# Redesigning a minibinder against a UspA-like protein

The target is a universal stress protein UspA-like protein from Thiotrichales.

Target sequence: MLPNVRKILYATDMGENADIVFRYAISLTHRYNAHLTLVHVTEQLGTFGEALFEAHFPEEKAKQMHTEAVEKVQKKMQSELEAFCINELKNSEVTQHLVESITVIEGHSPAQAIVDYAKTQEIDMIVMGTREHTALGELFIGSVARRVTQLSAIPVLIVPIQSNTSNEES

Starting binder: SSKEKVYAALPKPSPDNNRVVALVVIEKDGEVDIDPVTGKYDDLKNAMEADAEVTEDEDGNLYAEKVN

The two are predicted to dock like this:
């Protein structure tokens, strides 16, 4: 019996080559007649900025400002992830309905956060990119992607990335 | 005219991701505006260092402040 792929998760770092990996994820989602969940994981929403506020403002105001800062960072990341998705899909009416969810999640272990989220969302396949790190074109799987392949109970597709001027100009 | 105080905080990037969210906080006339700024770590760091003296905490986060 062939496996049925209906829910695909793309875990993006929102880096320079995120558009290339996104296009592969969309293409697969389209071919499987599936739905795509777009995720970005951040490590530093909860405590970042706290020291800045505590150093310069009274305690009660510093706590209020930290709460506001966390909310603004979360909204900023979410809005940029949404804008990335809209920009990549603006010329393709067929693909606009393929993206089911766009979410920023926080975890101090990004790989564990991705795998746990994929499990709660009943994801059938995870898509991630790599980076090329040598002049010889050797592929280097970053620490997050490598750890996801070790932790995941579902298929993980690693999209190899090398600089390509034509892709960066689109 | 009242002086404007600007504070900036730049988180240490993860090894696999050069994209970060920094905070720019502007205080003027008792009002505080908190502005998250996204970008590449090196670009944001260079902008901070060009504009003010930068200090580093135990976790590798960078901070700067100035009065305009």
């Amino acid at each position: 019996m062939l496996p049925n792929v209906r829910k695909i998760l793309y875990a993006t770092d929102m880096g320079e080559n995120a558009d290339i990996v996104f296009r592969y994820a969309i293409s697969l989602t389209h071919r499987y007649n599936a739905h795509l969940t777009l995720v970005h994981v951040t490590e530093q929403l909860g405590t970042f900025g706290e020291a800045l506020f505590e150093a310069h403002f009274p305690e009660e105001k510093a706590k209020q400002m930290h709460t506001e800062a966390v909310e603004k960072v979360q909204k900023k990341m979410q809005s940029e992830l949404e804008a990335f998705c809209i920009n990549e899909l603006k010329n393709s009416e067929v693909t606009q309905h393929l993206v089911e969810s766009i979410t920023v999640i926080e975890g101090h272990s990004p790989a564990q956060a991705i795998v746990d989220y994929a499990k709660t969302q009943e994801i059938d396949m995870i898509v991630m990119g790599t980076r090329e790190h040598t002049a010889l074109g050797e592929l280097f799987i970053g620490s997050v992607a490598r750890r996801v392949t070790q932790l995941s109970a579902i298929p993980v597709l690693i999209v190899p990335i090398q600089s390509n001027t034509s892709n960066e100009e689109s | 005219s009242s002086k404007e105080k600007v504070y900036a905080a730049l988180p240490k990037p993860s090894p696999d991701n050069n994209r970060v969210v920094a905070l720019v906080v502007i205080e003027k006339d008792g009002e505080v505006d908190i502005d998250p700024v996204t970008g590449k770590y090196d670009d944001l760091k260079n902008a901070m260092e060009a504009d003010a003296e930068v200090t580093e905490d135990e976790d590798g986060n960078l901070y700067a402040e100035k009065v305009n």

All structures and binding effects here are computed predictions, untested by experiment.

## Tyr7→Phe, Asp16→Pro and Arg19→Glu

The binder's Tyr7 rests against target Leu52, His56 and Phe57. Its loop residues Asp16 and Arg19 hydrogen-bond to the target's Ser143–Val144 backbone and form a salt bridge with Glu80, respectively.

The modelled interface deteriorates. Phe7 loses Phe57, Pro16 shifts to Arg131 and Glu132, and Glu19 finds no steady partner. The lost polar bonds are plausible causes.

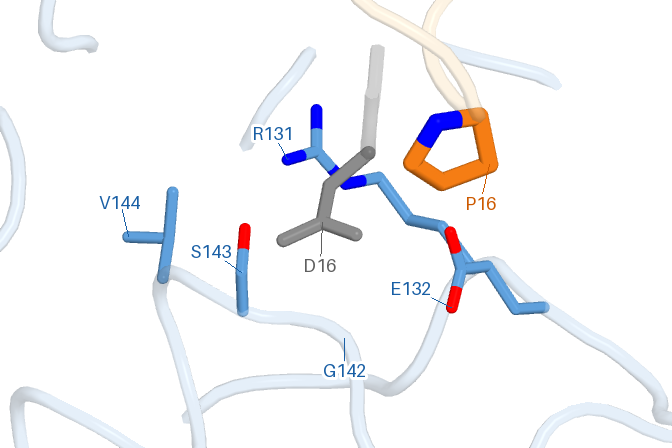
Asp16→Pro near target Arg131, Ser143 and Val144, with the old side chain gray, the new one orange and target residues blue. In every panel, a dashed line is a polar contact in that particular model; the text goes by what most predictions agree on, which may be fewer bonds.

## Asp16→Ser, Val21→Glu and Val25→Leu

Alongside Asp16, two strand residues change: Val21, which touches target Val73 and Met77, and Val25, which touches Phe53.

This mutant is expected to reduce affinity. Leu25 adds Leu52 and Glu21 hydrogen-bonds to His40, but Ser16 trades its predecessor's bonds for a backbone bond to Arg131. Placing a charge beside greasy Met77 may also be costly.

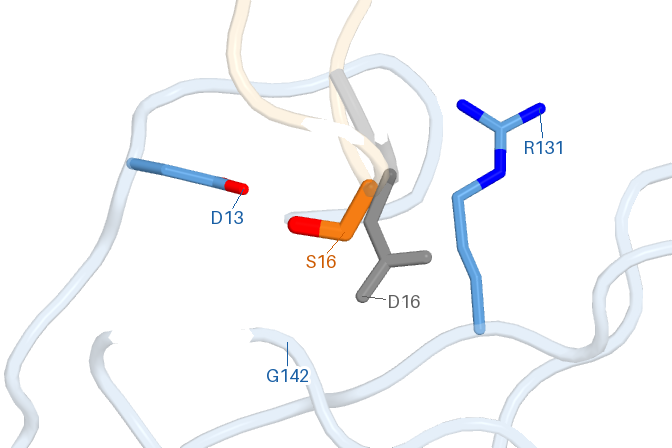
Asp16→Ser near target Asp13 and Arg131, with the old binder laid onto the new pose.

## Asp16→Ala, Arg19→Tyr and Ile34→Leu

The two charged loop residues are replaced together with Ile34, which nestles among target Phe53, Met65, Glu68 and Ala69 while its backbone bonds to Lys72.

The combination is predicted to be damaging. Leu34 keeps those contacts, so suspicion falls on the loop: Ala16 only touches Val144, and Tyr19 offers Glu80 a hydrogen bond in place of a salt bridge.

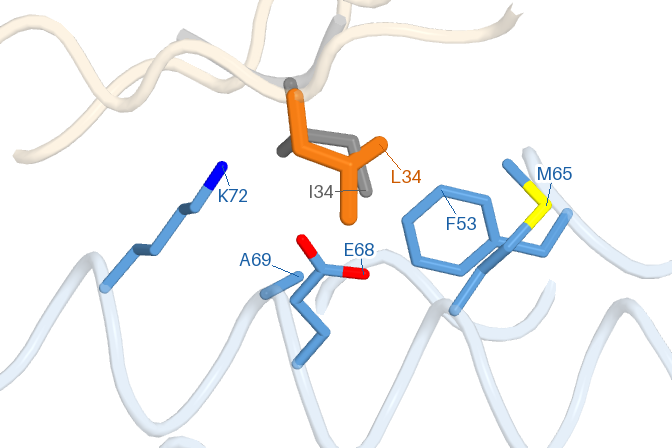
Ile34→Leu among target Phe53, Met65, Glu68, Ala69 and Lys72.

## Tyr63→Ala

The binder's Tyr63 leans on target Leu52. Removing its ring is predicted to be tolerated, though the starting design remains the incumbent. Ala63 makes no lasting contact, suggesting that the ring contributes little here.

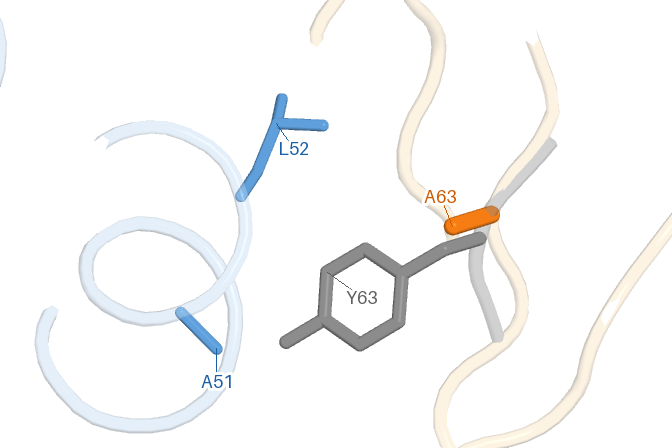
Tyr63→Ala beside target Ala51 and Leu52.

## Tyr7→Leu, Lys12→Phe and Gly30→Ala

Tyr7 covers target Leu52, His56 and Phe57. In the binder's loops, Lys12 has no steady partner and Gly30 grazes target Lys61.

The modelled interface deteriorates sharply, leaving no reliable bound arrangement to inspect. Losing the aromatic ring or restricting a flexible glycine could matter, but the cause is unresolved.

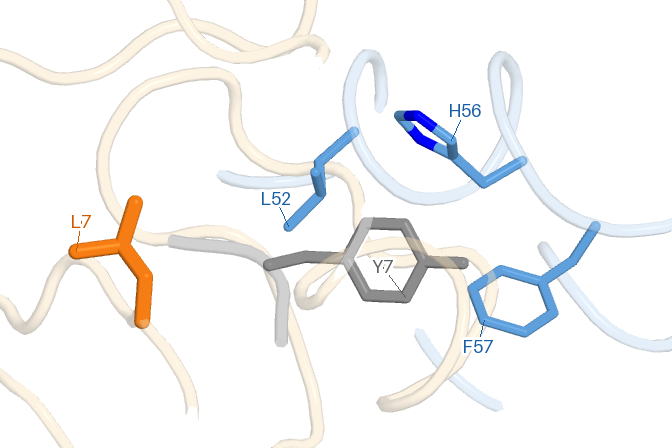
Tyr7→Leu near target Leu52, His56 and Phe57, with the mutant laid onto the incumbent's pose.

## Asn17→His

Asn17, in the binder's loop, only brushes target Asp13 and His40. Histidine is expected to enhance affinity, and this mutant becomes the incumbent.

His17 lies against Thr42, Glu43 and Pro110. Its neighbors gain contacts too: Asp16 with Pro110, Asn18 with Asp13, and Arg19 with Met77. The flat, polar ring probably helps seat the loop on this partly polar surface.

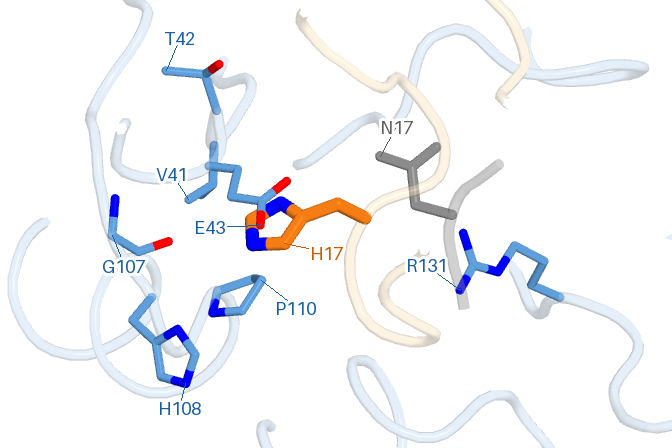
Asn17→His beside target Thr42, Glu43 and Pro110.

## Tyr63→Asn

With His17 in place, Tyr63 still touches target Leu52. Asparagine here is predicted to be damaging.

Asn63 keeps that contact, while others fade, including binder Pro15's backbone bond to target Arg131. Since alanine was tolerated in the starting design, ring loss alone is an unconvincing explanation, and the local contacts offer no better one.

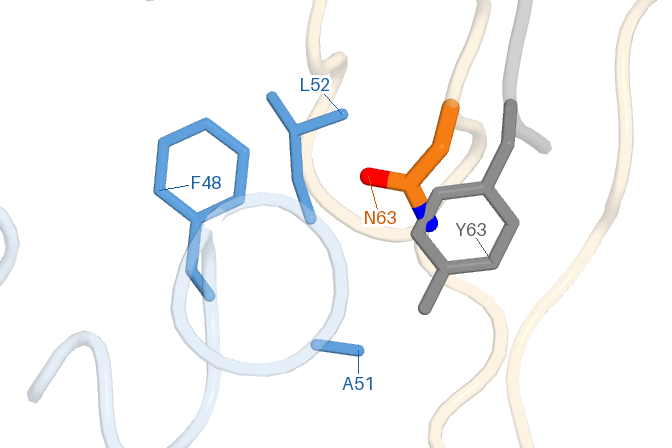
Tyr63→Asn near target Phe48, Ala51 and Leu52.

## Ser14→Pro, Arg19→Tyr and Val32→Gly

Ser14 skims target Glu43, Arg19 engages Met77 and Glu80, and Val32 sits against Phe57 and Met65.

The modelled interface deteriorates despite new bonds to target Lys61. Pro14 has no steady partner, Tyr19 touches Met14 without the salt bridge, and Gly32 hardly reaches the hydrophobic patch. Either of the last two changes could account for the decline.

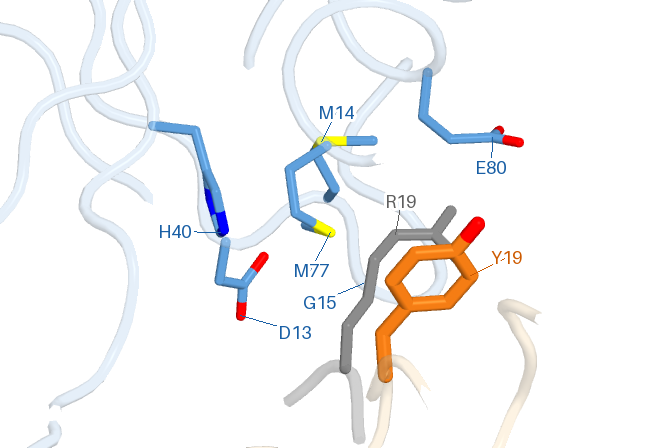
Arg19→Tyr near target Met14, Met77 and Glu80.

## Asp16→Ile, Glu27→Met and Ile34→Glu

Asp16 now touches target Pro110 and Val144 and hydrogen-bonds to Ser143. Glu27 lies against Phe57, and Ile34 fills its spot between Phe53 and Ala69.

Predicted affinity falls steeply. Met27 keeps Phe57, but Ile16 lacks the hydrogen bond and Glu34 retains only a glancing contact with Lys72. A carboxylate probably suits this largely hydrophobic site poorly, especially beside target Glu68.

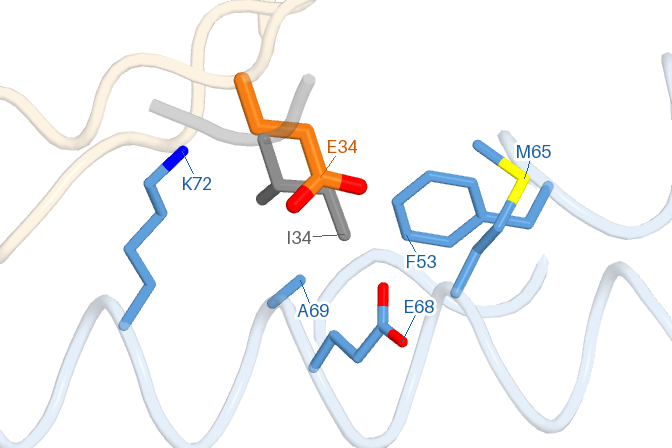
Ile34→Glu near target Phe53, Met65, Glu68, Ala69 and Lys72.

## Tyr7→Trp, His17→Asn and Thr38→Gly

In the incumbent, Tyr7 touches target His56 and Phe57, and His17 meets Thr42, Glu43 and Pro110. Thr38 contacts Lys76 and Met77 and hydrogen-bonds to Glu80.

These replacements are expected to reduce affinity. Trp7 adds Leu52 and a bond to His56, but Asn17 retreats to Asp13 and Gly38 loses the Glu80 bond. Those losses seem to outweigh anything the larger ring offers.

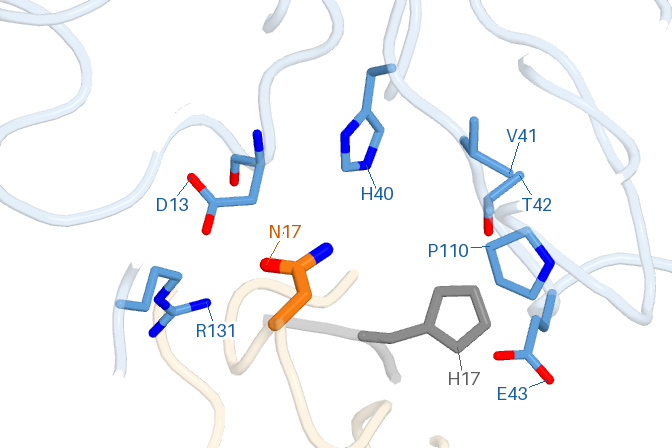
His17→Asn near target Asp13, Thr42, Glu43 and Pro110.

## Met48→Leu

Met48, in the binder's helix, has no steady contact with the target. The modelled interface fares about the same, and the incumbent stays. Leu48 makes no lasting contact either, as might be expected of a conservative swap away from the interface.

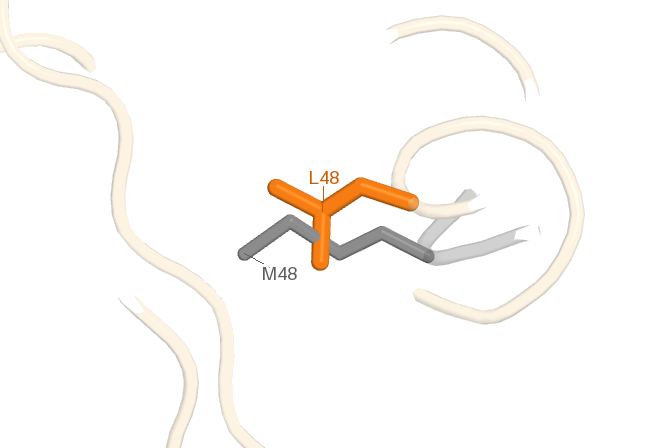
Met48→Leu, with no target residue close enough to be drawn.

## Asn18→Asp

The binder's Asn18 rests against target Asp13. Aspartate is predicted to be tolerated but does not displace the incumbent. It brings two negative charges close together, and the contacts do not explain why this costs so little.

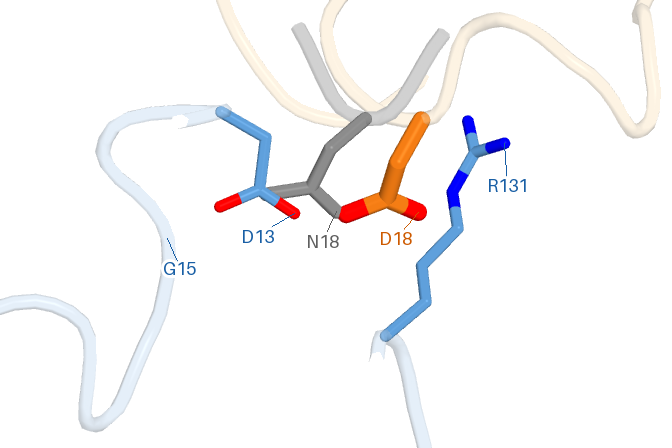
Asn18→Asp near target Asp13 and Arg131.

## Asp16→Trp, Glu27→Arg and Ile34→Leu

Asp16 bonds to target Ser143, Glu27 touches Phe57, and Ile34 sits among Phe53, Met65, Glu68 and Ala69.

The trio is predicted to be severely damaging, and no dependable pose emerges. Leu34 kept its contacts in an earlier mutant, so bulky Trp16 or the charge reversal at position 27 is a likelier cause.

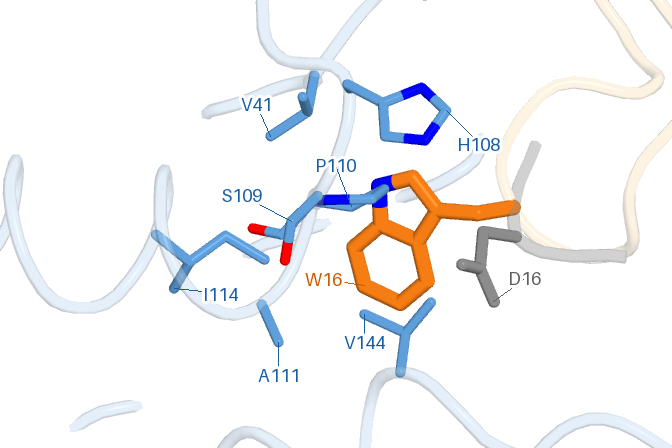
Asp16→Trp near target Pro110 and Val144, with the mutant laid onto the incumbent's pose.

## Ala9→Arg, His17→Asn and Tyr63→Trp

Ala9 touches target Phe48 and Leu52, Tyr63 shares Leu52, and His17 lies against Thr42, Glu43 and Pro110.

A large drop in affinity is expected. Arg9 gains a salt bridge with Glu43 and Trp63 keeps Leu52, but Asn17 makes only faint contacts. Undoing the histidine gain probably contributes, and the two larger side chains may add crowding.

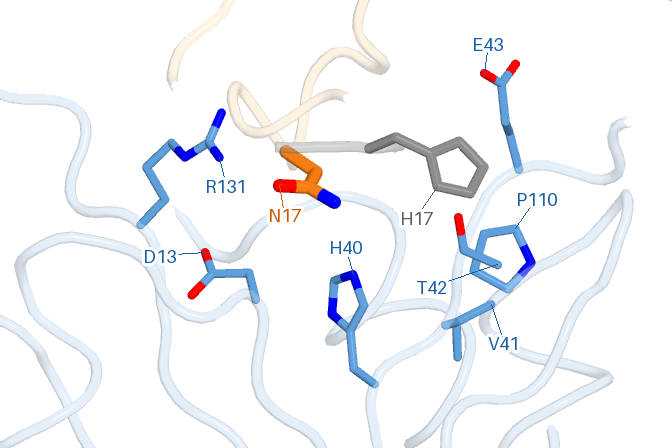
His17→Asn near target Asp13, His40 and Arg131.

## Tyr7→Gln, His17→Phe and Thr38→His

Tyr7 contacts target His56 and Phe57, His17 occupies the patch by Pro110, and Thr38 bonds to Glu80.

The modelled interface deteriorates. Phe17 keeps the histidine's partners and adds Val41, and His38 still bonds to Glu80. However, Gln7 loses Phe57, and binder Arg19 loses its Glu80 salt bridge, either of which might be responsible.

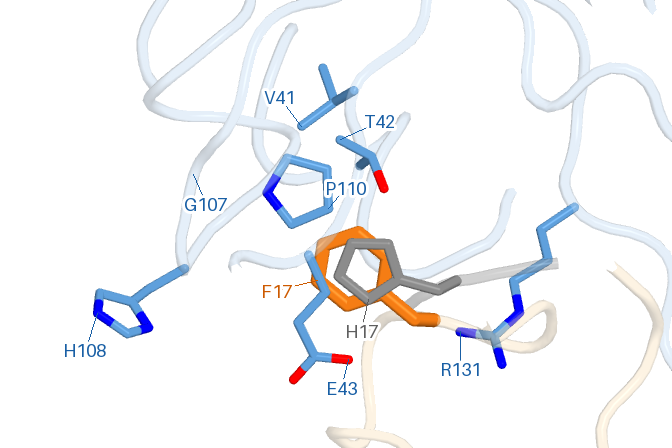
His17→Phe beside target Val41, Thr42, Glu43 and Pro110.

## Ala9→Gly, Ser14→Asp and Val32→Ile

Ala9 touches target Phe48 and Leu52, Ser14 skims Glu43, and Val32 rests on Phe57 and Met65.

This mutant is predicted to be advantageous and becomes the incumbent. Gly9 only grazes its partners, Asp14 has no steady one, and Ile32 keeps both. Binder Val25 gains Met65, and Asn18 now hydrogen-bonds to target Asp13. Fuller hydrophobic packing may help, though no replacement can be credited individually.

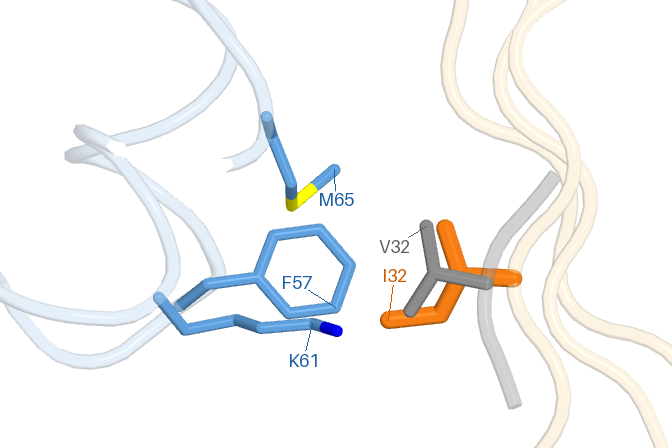
Val32→Ile near target Phe57, Lys61 and Met65.

## The final design

The best design carries Ala9→Gly, Ser14→Asp, Asn17→His and Val32→Ile. Its interface is confidently modelled, and it is predicted to bind far better than the starting design.

Final binder: SSKEKVYAGLPKPDPDHNRVVALVVIEKDGEIDIDPVTGKYDDLKNAMEADAEVTEDEDGNLYAEKVN

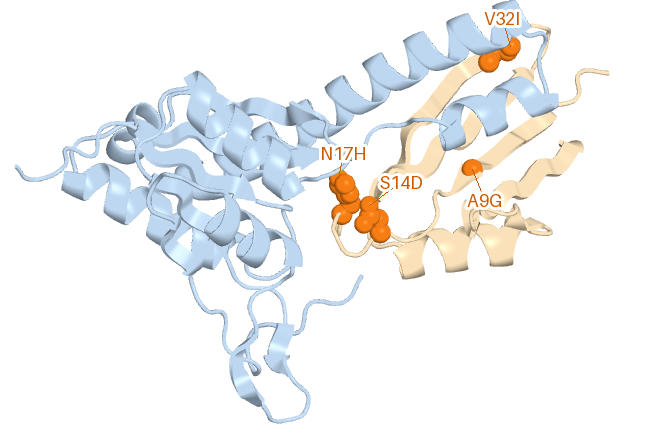
The final complex, with the target pale blue, the binder pale orange and side chains that differ from the start as orange spheres.

## What this target wants

The predictions favor hydrophobic strand residues against the target's helices. Binder Leu23, Val25, Ile32 and Ile34 together cover target Phe48, Leu52, Phe53, Phe57 and Met65, with Tyr7 against His56 and Phe57. Val21 and Pro36 extend the packing to Val73.

In the loop, they favor histidine at position 17 against target Thr42, Glu43 and Pro110, the only gain traced to a single replacement. They also favor keeping the polar links: Asp16 to target Ser143, and Arg19 and Thr38 to Glu80. Every mutant altering these three fared worse, though always with other replacements present.

Similarly combined evidence argues against charges at binder positions 21 and 34, glycine at 32, non-aromatic residues at 7 and bulk at 9. Positions 18 and 48 appear to accept conservative swaps, while asparagine at 63 is disfavored even on its own.